Designing a minibinder for a Luteococcus maleylpyruvate isomerase domain

This site asks a binder to cover flexible methionines and aromatic rings while accommodating the polar and charged groups among them. Burying nonpolar surface is generally favorable, but burying a polar group without a partner is costly. The target is the mycothiol-dependent maleylpyruvate isomerase metal-binding domain-containing protein from Luteococcus, and the binder has 77 residues.

Target sequence, possibly one domain of the protein: MGQTGGMSENRKDVAARHEAVCKNFSRIVDGVRDWSAPTPVEGWQAVDVVRHLVEWSRGMFGSVEGVTFGQIGSVDADPADVWRHHCEQMQMLLENSKADNLVLENEHFGKQPLVDAVANYYVPDVFMHSWDLATATGQESGLDSAICHQMLEGMEKQEEMLRASGQFGTRQPVADDVSSEQRLAAFIGRDPYWAPPAE

Starting binder sequence: GPSFADPKGFVYLFAILIAMTGNPESLDYLSEKALEKLLRLADKLHKDGKISDELKKEMTDMTNAALKRAREERAKQ

Structure prediction before any mutation:
């Protein structure tokens, strides 16, 4: 019912959550017809959404001793193929019980279990960027409104710090009765009414 | 993408971690060096008018509590 107060989540539960969020994002990827389409993220084309998720996660988690990602192709050459292989590799990592012993450690993060870092940083980023890619390409986001509400509730408690970080844009105004995903999009600095440019 | 070498990327990671877990003890993942940087950043953001008195106190209290726990854990070794 309520929010867990723990710092970690069972690896199998994280693997299941990753599988679900990546299945939805992959559906959106498969529906993209123009990878150069503008997105709700200023300065980003659709391909940049995939590039962002693939590059930062491989950079962060690939730095962990004991993690070896297979090669993937060029995001610019075939973003859908790159995403598919990336999803598979992340899922395989989470489903391997040895991941329970892997630790993300560097001067910026300190020490934290790899599985927790995936759950707390990567999975939510895929969730939030699903809206960006879906909106940019005229597709439904597939985001669960209860999860949108829960994420927003947690982030609102930390709003001042999130804004001070510079990673979220200015909170955008919304009507009182917008959907949970529109409210979440507005919170993270997107125009919740964004639509592709007219022809 | 966010730069994690940049102090602001640092703040983002920690804010999102607390937001997603609902638990300020999530700061226990941070090294003592990282926690000391967070204290300096909280002070700077406050002096720059970017965060309220209340938030600065909250960040400082949480971070000092985490530093205390980290130092106690190290002393057991």
């Amino acid at each position: 019912m309520g929010q867990t107060g723990g710092m970690s989540e069972n690896r199998k539960d994280v693997a299941a959550r990753h599988e679900a969020v990546c299945k939805n994002f992959s559906r959106i990827v498969d529906g993209v017809r123009d990878w150069s389409a503008p997105t709700p993220v200023e300065g980003w084309q659709a391909v940049d959404v995939v590039r962002h998720l693939v590059e930062w996660s491989r950079g962060m988690f690939g730095s962990v001793e004991g993690v070896t990602f297979g090669q993937i192709g060029s995001v610019d050459a075939d973003p859908a193929d790159v995403w598919r292989h990336h999803c598979e590799q992340m899922q395989m990592l989470l489903e391997n019980s040895k991941a329970d012993n892997l630790v993300l450690e560097n001067e910026h993060f300190g020490k934290q279990p790899l599985v927790d870092a995936v759950a707390n940083y990567y999975v939510p980023d895929v969730f939030m960027h699903s809206w960006d890619l879906a909106t940019a390409t005229g597709q439904e986001s597939g985001l669960d409104s209860a999860i949108c509400h829960q994420m927003l509730e947690g982030m609102e408690k930390q709003e001042e710090m999130l804004r001070a970080s510079g990673q979220f844009g200015t909170r955008q105004p919304v009507a009182d009765d917008v959907s949970s995903e529109q409210r979440l999009a507005a919170f993270i600095g997107r125009d919740p009414y964004w639509a592709p440019p007219a022809e | 993408g966010p730069s994690f070498a940049d102090p602001k990327g640092f703040v983002y990671l920690f804010a999102i971690l607390i937001a997603m877990t609902g638990n300020p003890e999530s700061l226990d993942y941070l090294s003592e060096k990282a926690l000391e940087k967070l204290l300096r950043l909280a002070d700077k953001l406050h002096k720059d008018g970017k965060i309220s008195d209340e938030l600065k106190k909250e960040m400082t209290d949480m971070t000092n509590a985490a530093l205390k726990r980290a130092r106690e854990e190290r002393a057991k070794q």

All structures and binding outcomes here are computed, not measured. Each design is made from and compared with the working design, the best one so far. Residues belong to the binder unless identified as the target's.

1. Is binding to the target preserved in the F10D variant? Prediction: No, it is reduced. F10, in binder helix 1, rests against target H108, and with aspartate there the binder has no reliably modelled position. Trading an aromatic ring for a short, charged group probably removes useful packing. F10 stays.

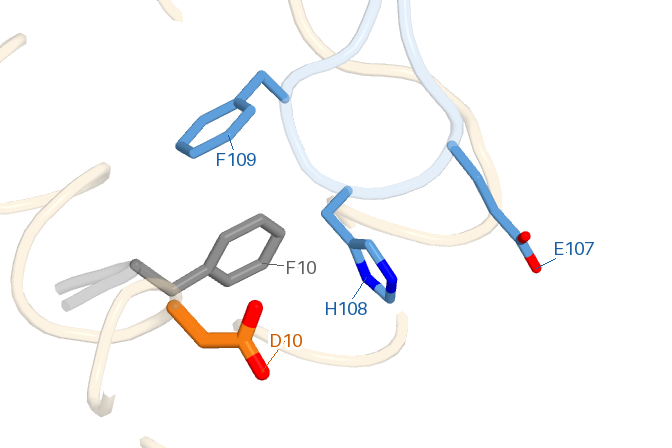
F10D is shown near target E107, H108 and F109, with the old side chain gray, the new one orange and target residues blue. Each close-up shows one of several predicted models, with close polar atoms joined by dashes; the description keeps to bonds found in a majority of the models.

2. Is there any binding benefit from L45I? Prediction: None. It is a liability. L45, in helix 3, has no consistent target contact in the working design, and the variant's placement is uncertain, so contacts do not explain the loss. Isoleucine branches closer to the backbone and may suit the helix less well. L45 is kept.

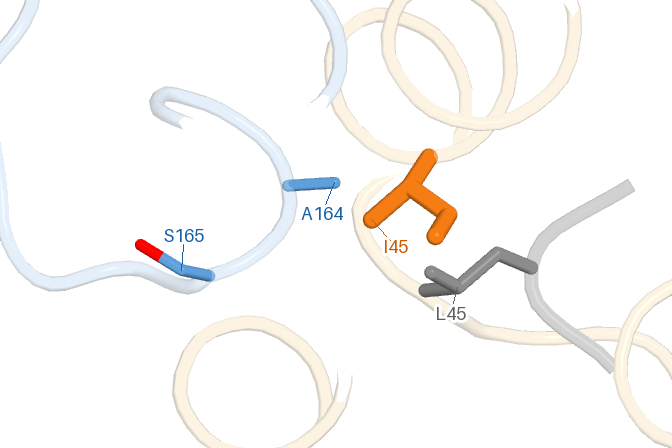
L45I is overlaid on the working design's pose, near target A164 and S165.

3. What does A19M+Y29T+L30F do to the interaction with the target? Prediction: It loosens the interaction. In the working design, A19 meets target M155 and Q158, and L30 meets target F109. Y29, in helix 2, lies against target Q112, P113 and D116, hydrogen bonding to target D116 and the backbones of target M7 and K111. The variant cannot be placed with confidence. Threonine lacks tyrosine's reach and the other substitutions add bulk, but blame cannot be divided among them. None is kept.

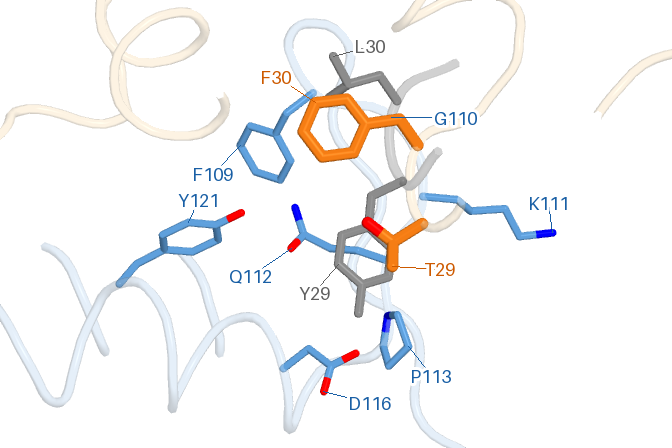
Y29T and L30F are shown with target F109 through P113, D116 and Y121.

4. How does A15N look for binding? Prediction: Poor; binding deteriorates. The methyl group of A15, in helix 1, nestles against target M161 and L162. No dependable arrangement emerges with asparagine, which is plausibly too large or too polar for this greasy spot. A15 stays.

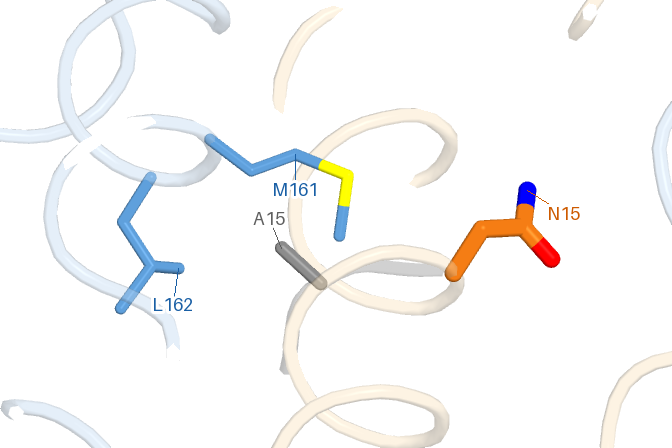
A15N is overlaid on the working design's pose, beside target M161 and L162.

5. Will D28W let the binder engage the target more strongly? Prediction: No, far less strongly. D28, in helix 2, makes no lasting target contact, and the variant's binding geometry is unresolved, so contacts offer no explanation. The bulky ring or the lost charge might disturb the helix that presents neighboring Y29. The starting sequence remains the working design.

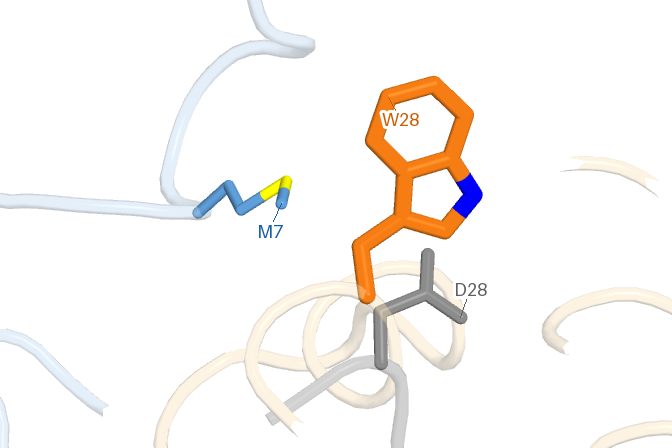
D28W is shown with target M7.

6. Is binding to the target preserved in the I18L variant? Prediction: Preserved and greatly improved. Both side chains reach from helix 1 to target Q158. Elsewhere, A5 gains target H108 and M20 gains target N120, while V11 loses target M161 and I16 loses target Y121 and M155. These exchanges do not clearly account for so large a gain, though leucine's greater preference for helices may help seat this one. I18L is carried forward.

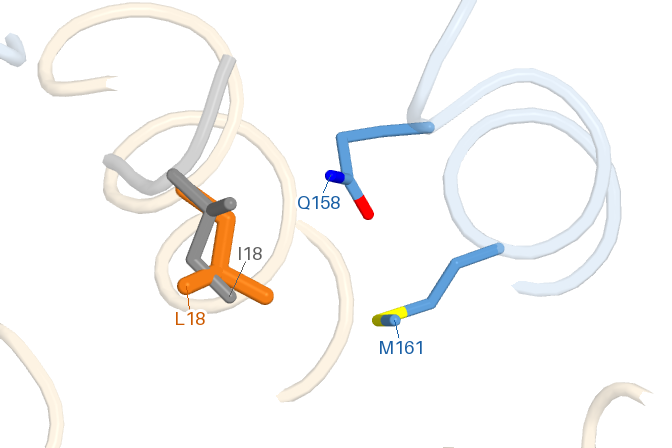
I18L is shown with target Q158 and M161.

7. Is there any binding benefit from L55M? Prediction: Yes, a benefit is expected. In helix 4, methionine keeps leucine's contacts with target E160 and M161. V11 regains target M161, I16 trades target L162 for Y121, and M20 reaches target M151. The flexible, unbranched side chain may let the surrounding interface settle more closely. L55M joins the working design.

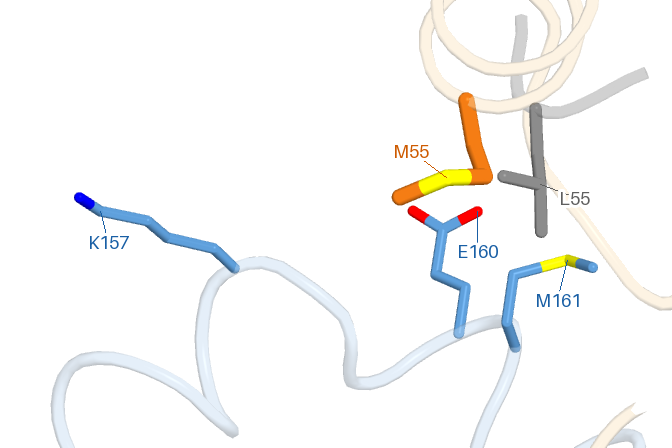
L55M is shown with target K157, E160 and M161.

8. What does A15V+A19V+Y29F do to the interaction with the target? Prediction: It loosens the interaction severely. A15 normally fits against target M161 and L162, and A19 against target M155 and Q158, where branched valines could crowd the interface. Phenylalanine keeps the ring of Y29 but lacks the hydroxyl for hydrogen bonding to target D116. The modelled complex is unreliable, and any of these changes could be responsible. All are dropped.

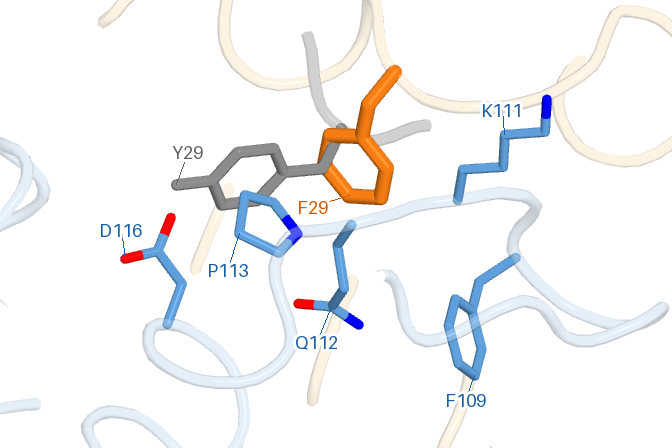
Y29F is shown with target F109, K111, Q112, P113 and D116.

9. How does A5L look for binding? Prediction: Poor; binding weakens. A5, in the loop before helix 1, sits against target H108, which leucine only grazes. New contacts from L13 to target F109 and from I16 to target L162 apparently do not compensate. The larger side chain may fit less well beside the histidine. A5 is retained.

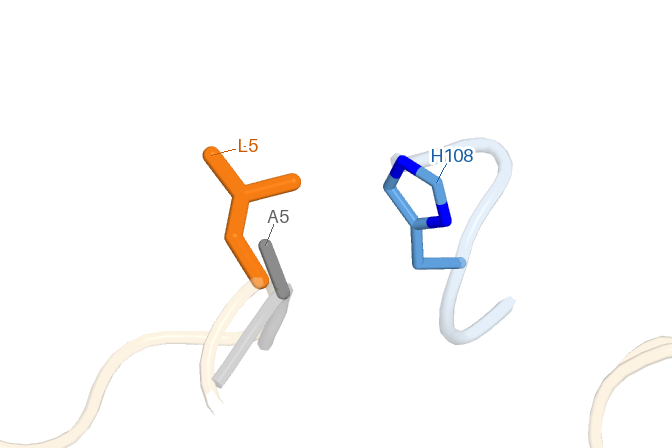
A5L is shown with target H108.

10. Will A5I+S31A+K50L let the binder engage the target more strongly? Prediction: No, much less strongly. All three positions lie in loops. I5 loses the contact with target H108. S31 shares a backbone hydrogen bond with target F109, whereas A31 merely brushes target G110. Position 50 only skims target E160 and A164 with either residue. The binder also shifts, and F4 loses target L104, N106 and F109. Disruption around this target loop is a likely cause, though no single substitution can be blamed. The working design stands.

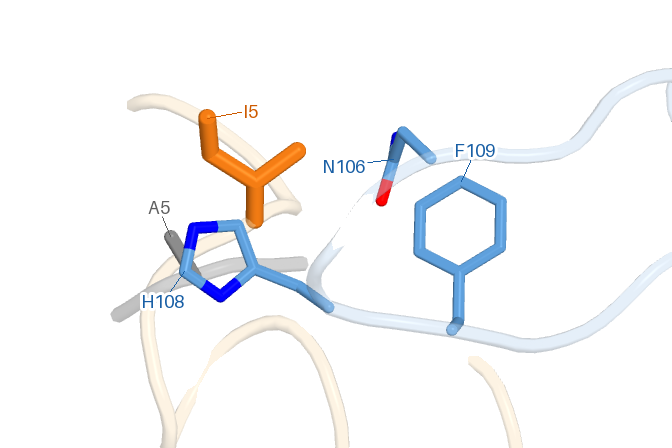
A5I is shown with target N106, H108 and F109.

11. Is binding to the target preserved in the I16M+K37R+A42V variant? Prediction: Preserved and improved. In helix 1, I16 contacts target Y121 and M155, while M16 contacts target P124 and L162 instead. In helix 3, R37 keeps lysine's hydrogen bond to the backbone of target H108, and V42 lightly touches target M161 where alanine has no regular contact. M20 loses target M155. Methionine may fit its nonpolar surroundings better, but the gain belongs to the combination. All three are carried forward.

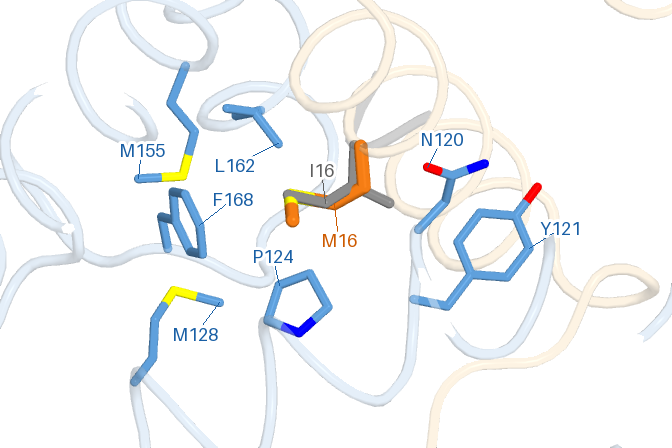
I16M is shown with target residues including Y121, P124, M155 and L162.

12. Is there any binding benefit from L17M? Prediction: No clear benefit, no clear harm. L17, in helix 1, leans on target Y121, and methionine keeps that contact while adding target F109. Either nonpolar side chain seems adequate beside these rings, and an extra contact need not improve a design. L17 stays.

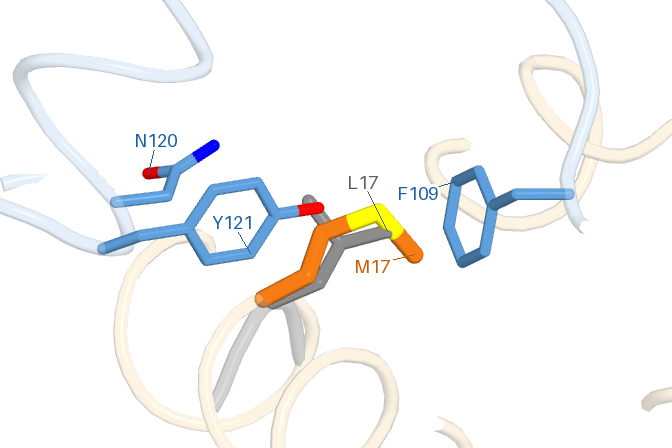
L17M is shown with target F109, N120 and Y121.

13. What does M20E do to the interaction with the target? Prediction: Nothing notable; the interaction holds. M20, late in helix 1, meets target N120, P124 and M151, and glutamate keeps all but the last. Meanwhile, M16 gains target M155 and Y12 loses target S165. Glutamate's methylene groups may supply enough packing while its charge stays exposed to water. The working design keeps M20.

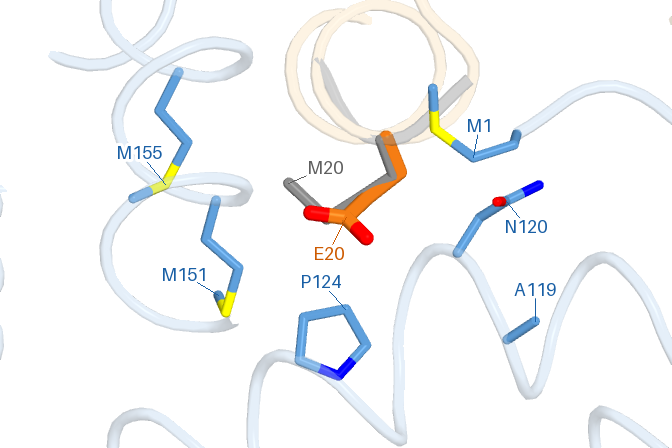
M20E is shown with target residues including N120, P124, M151 and M155.

14. How does K8A look for binding? Prediction: Unremarkable, with binding about unchanged. K8, early in helix 1, lies against target S165. Alanine makes only glancing contact with target S165 and Q167, and Y12 loses target S165. Neither lysine's length nor its charge appears essential here. The substitution is not adopted.

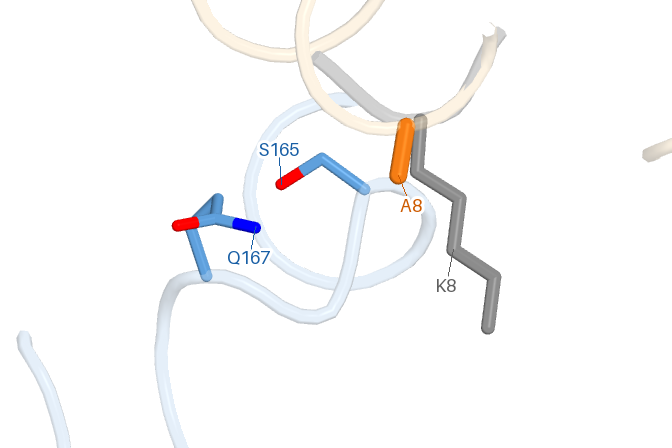
K8A is shown with target S165 and Q167.

15. Will G1Y+F4D+F14D let the binder engage the target more strongly? Prediction: No, far less strongly. In the working design, G1 hardly reaches target H52 and W56. F4, in the same loop, covers target M60, L104, N106 and F109, and F14, in helix 1, covers target M161. The variant has no trustworthy placement. Putting carboxylates against largely nonpolar patches is probably costly, but the individual effects are not separated. None is kept.

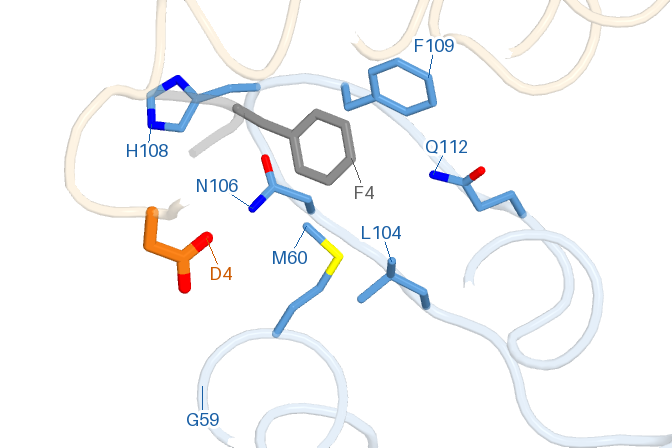
F4D is overlaid on the working design's pose, near target M60, L104, N106 and F109.

16. Is binding to the target preserved in the F4P variant? Prediction: Yes, essentially preserved. Proline gives up target M60 and L104, keeps target N106 and F109, and adds target H108. M16 trades target P124 for Y121, and M20 loses target M151. A compact nonpolar ring seems sufficient in this loop, so aromatic character is probably not required. F4 remains.

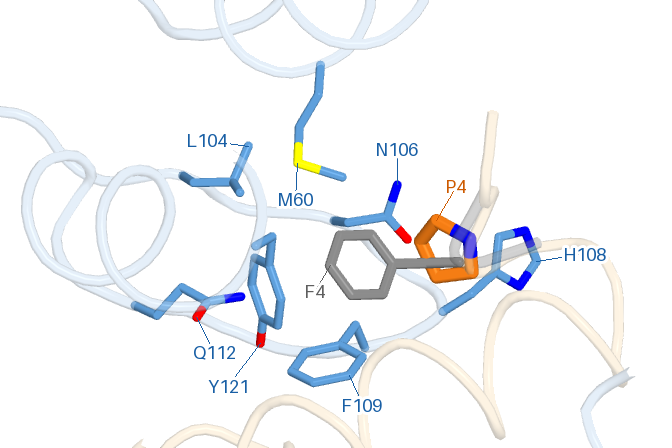
F4P is shown with target residues including M60, L104, N106, H108 and F109.

The best overall is design 11, which carries I16M+I18L+K37R+A42V+L55M. It is predicted to bind far better than the starting design, and its interface is modelled with confidence.

Final binder sequence: GPSFADPKGFVYLFAMLLAMTGNPESLDYLSEKALERLLRLVDKLHKDGKISDEMKKEMTDMTNAALKRAREERAKQ

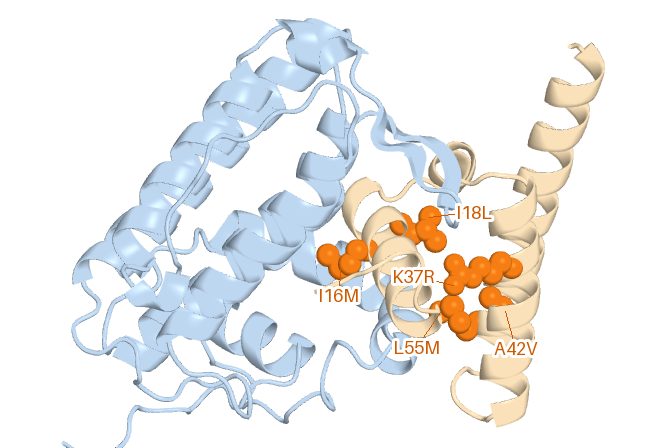
The whole final complex is shown with the target pale blue, the binder pale orange and the side chains that differ from the start as orange spheres.

The predictions favor a binder whose largely nonpolar helix 1 covers target Y121, P124, M155, M161 and L162. Leucine is strongly preferred to isoleucine at position 18, beside target Q158. Alanine fares better than asparagine at 15, and phenylalanine better than aspartate at 10. In helix 4, methionine is preferred to leucine at 55, against target E160 and M161. M16, R37 and V42 are supported only as a set.

Around target H108 and F109, the predictions favor a small residue at binder position 5 and accept phenylalanine or proline at 4. The best model also retains a small A19 and hydrogen bonds from Y29 to target K111 and D116, from S31 to target F109, and from S52 to target E160, although none of these is tested alone. There is some latitude at positions 8, 17 and 20, which tolerate alanine, methionine and glutamate respectively.

The predictions argue against aspartate at 10, asparagine at 15, leucine at 5, tryptophan at 28 and isoleucine at 45. The last two warn that a position can matter even when it shows no consistent target contact. Combined substitutions also suggest, less firmly, avoiding valines at 15 and 19, replacement of Y29, and aspartates at 4 and 14.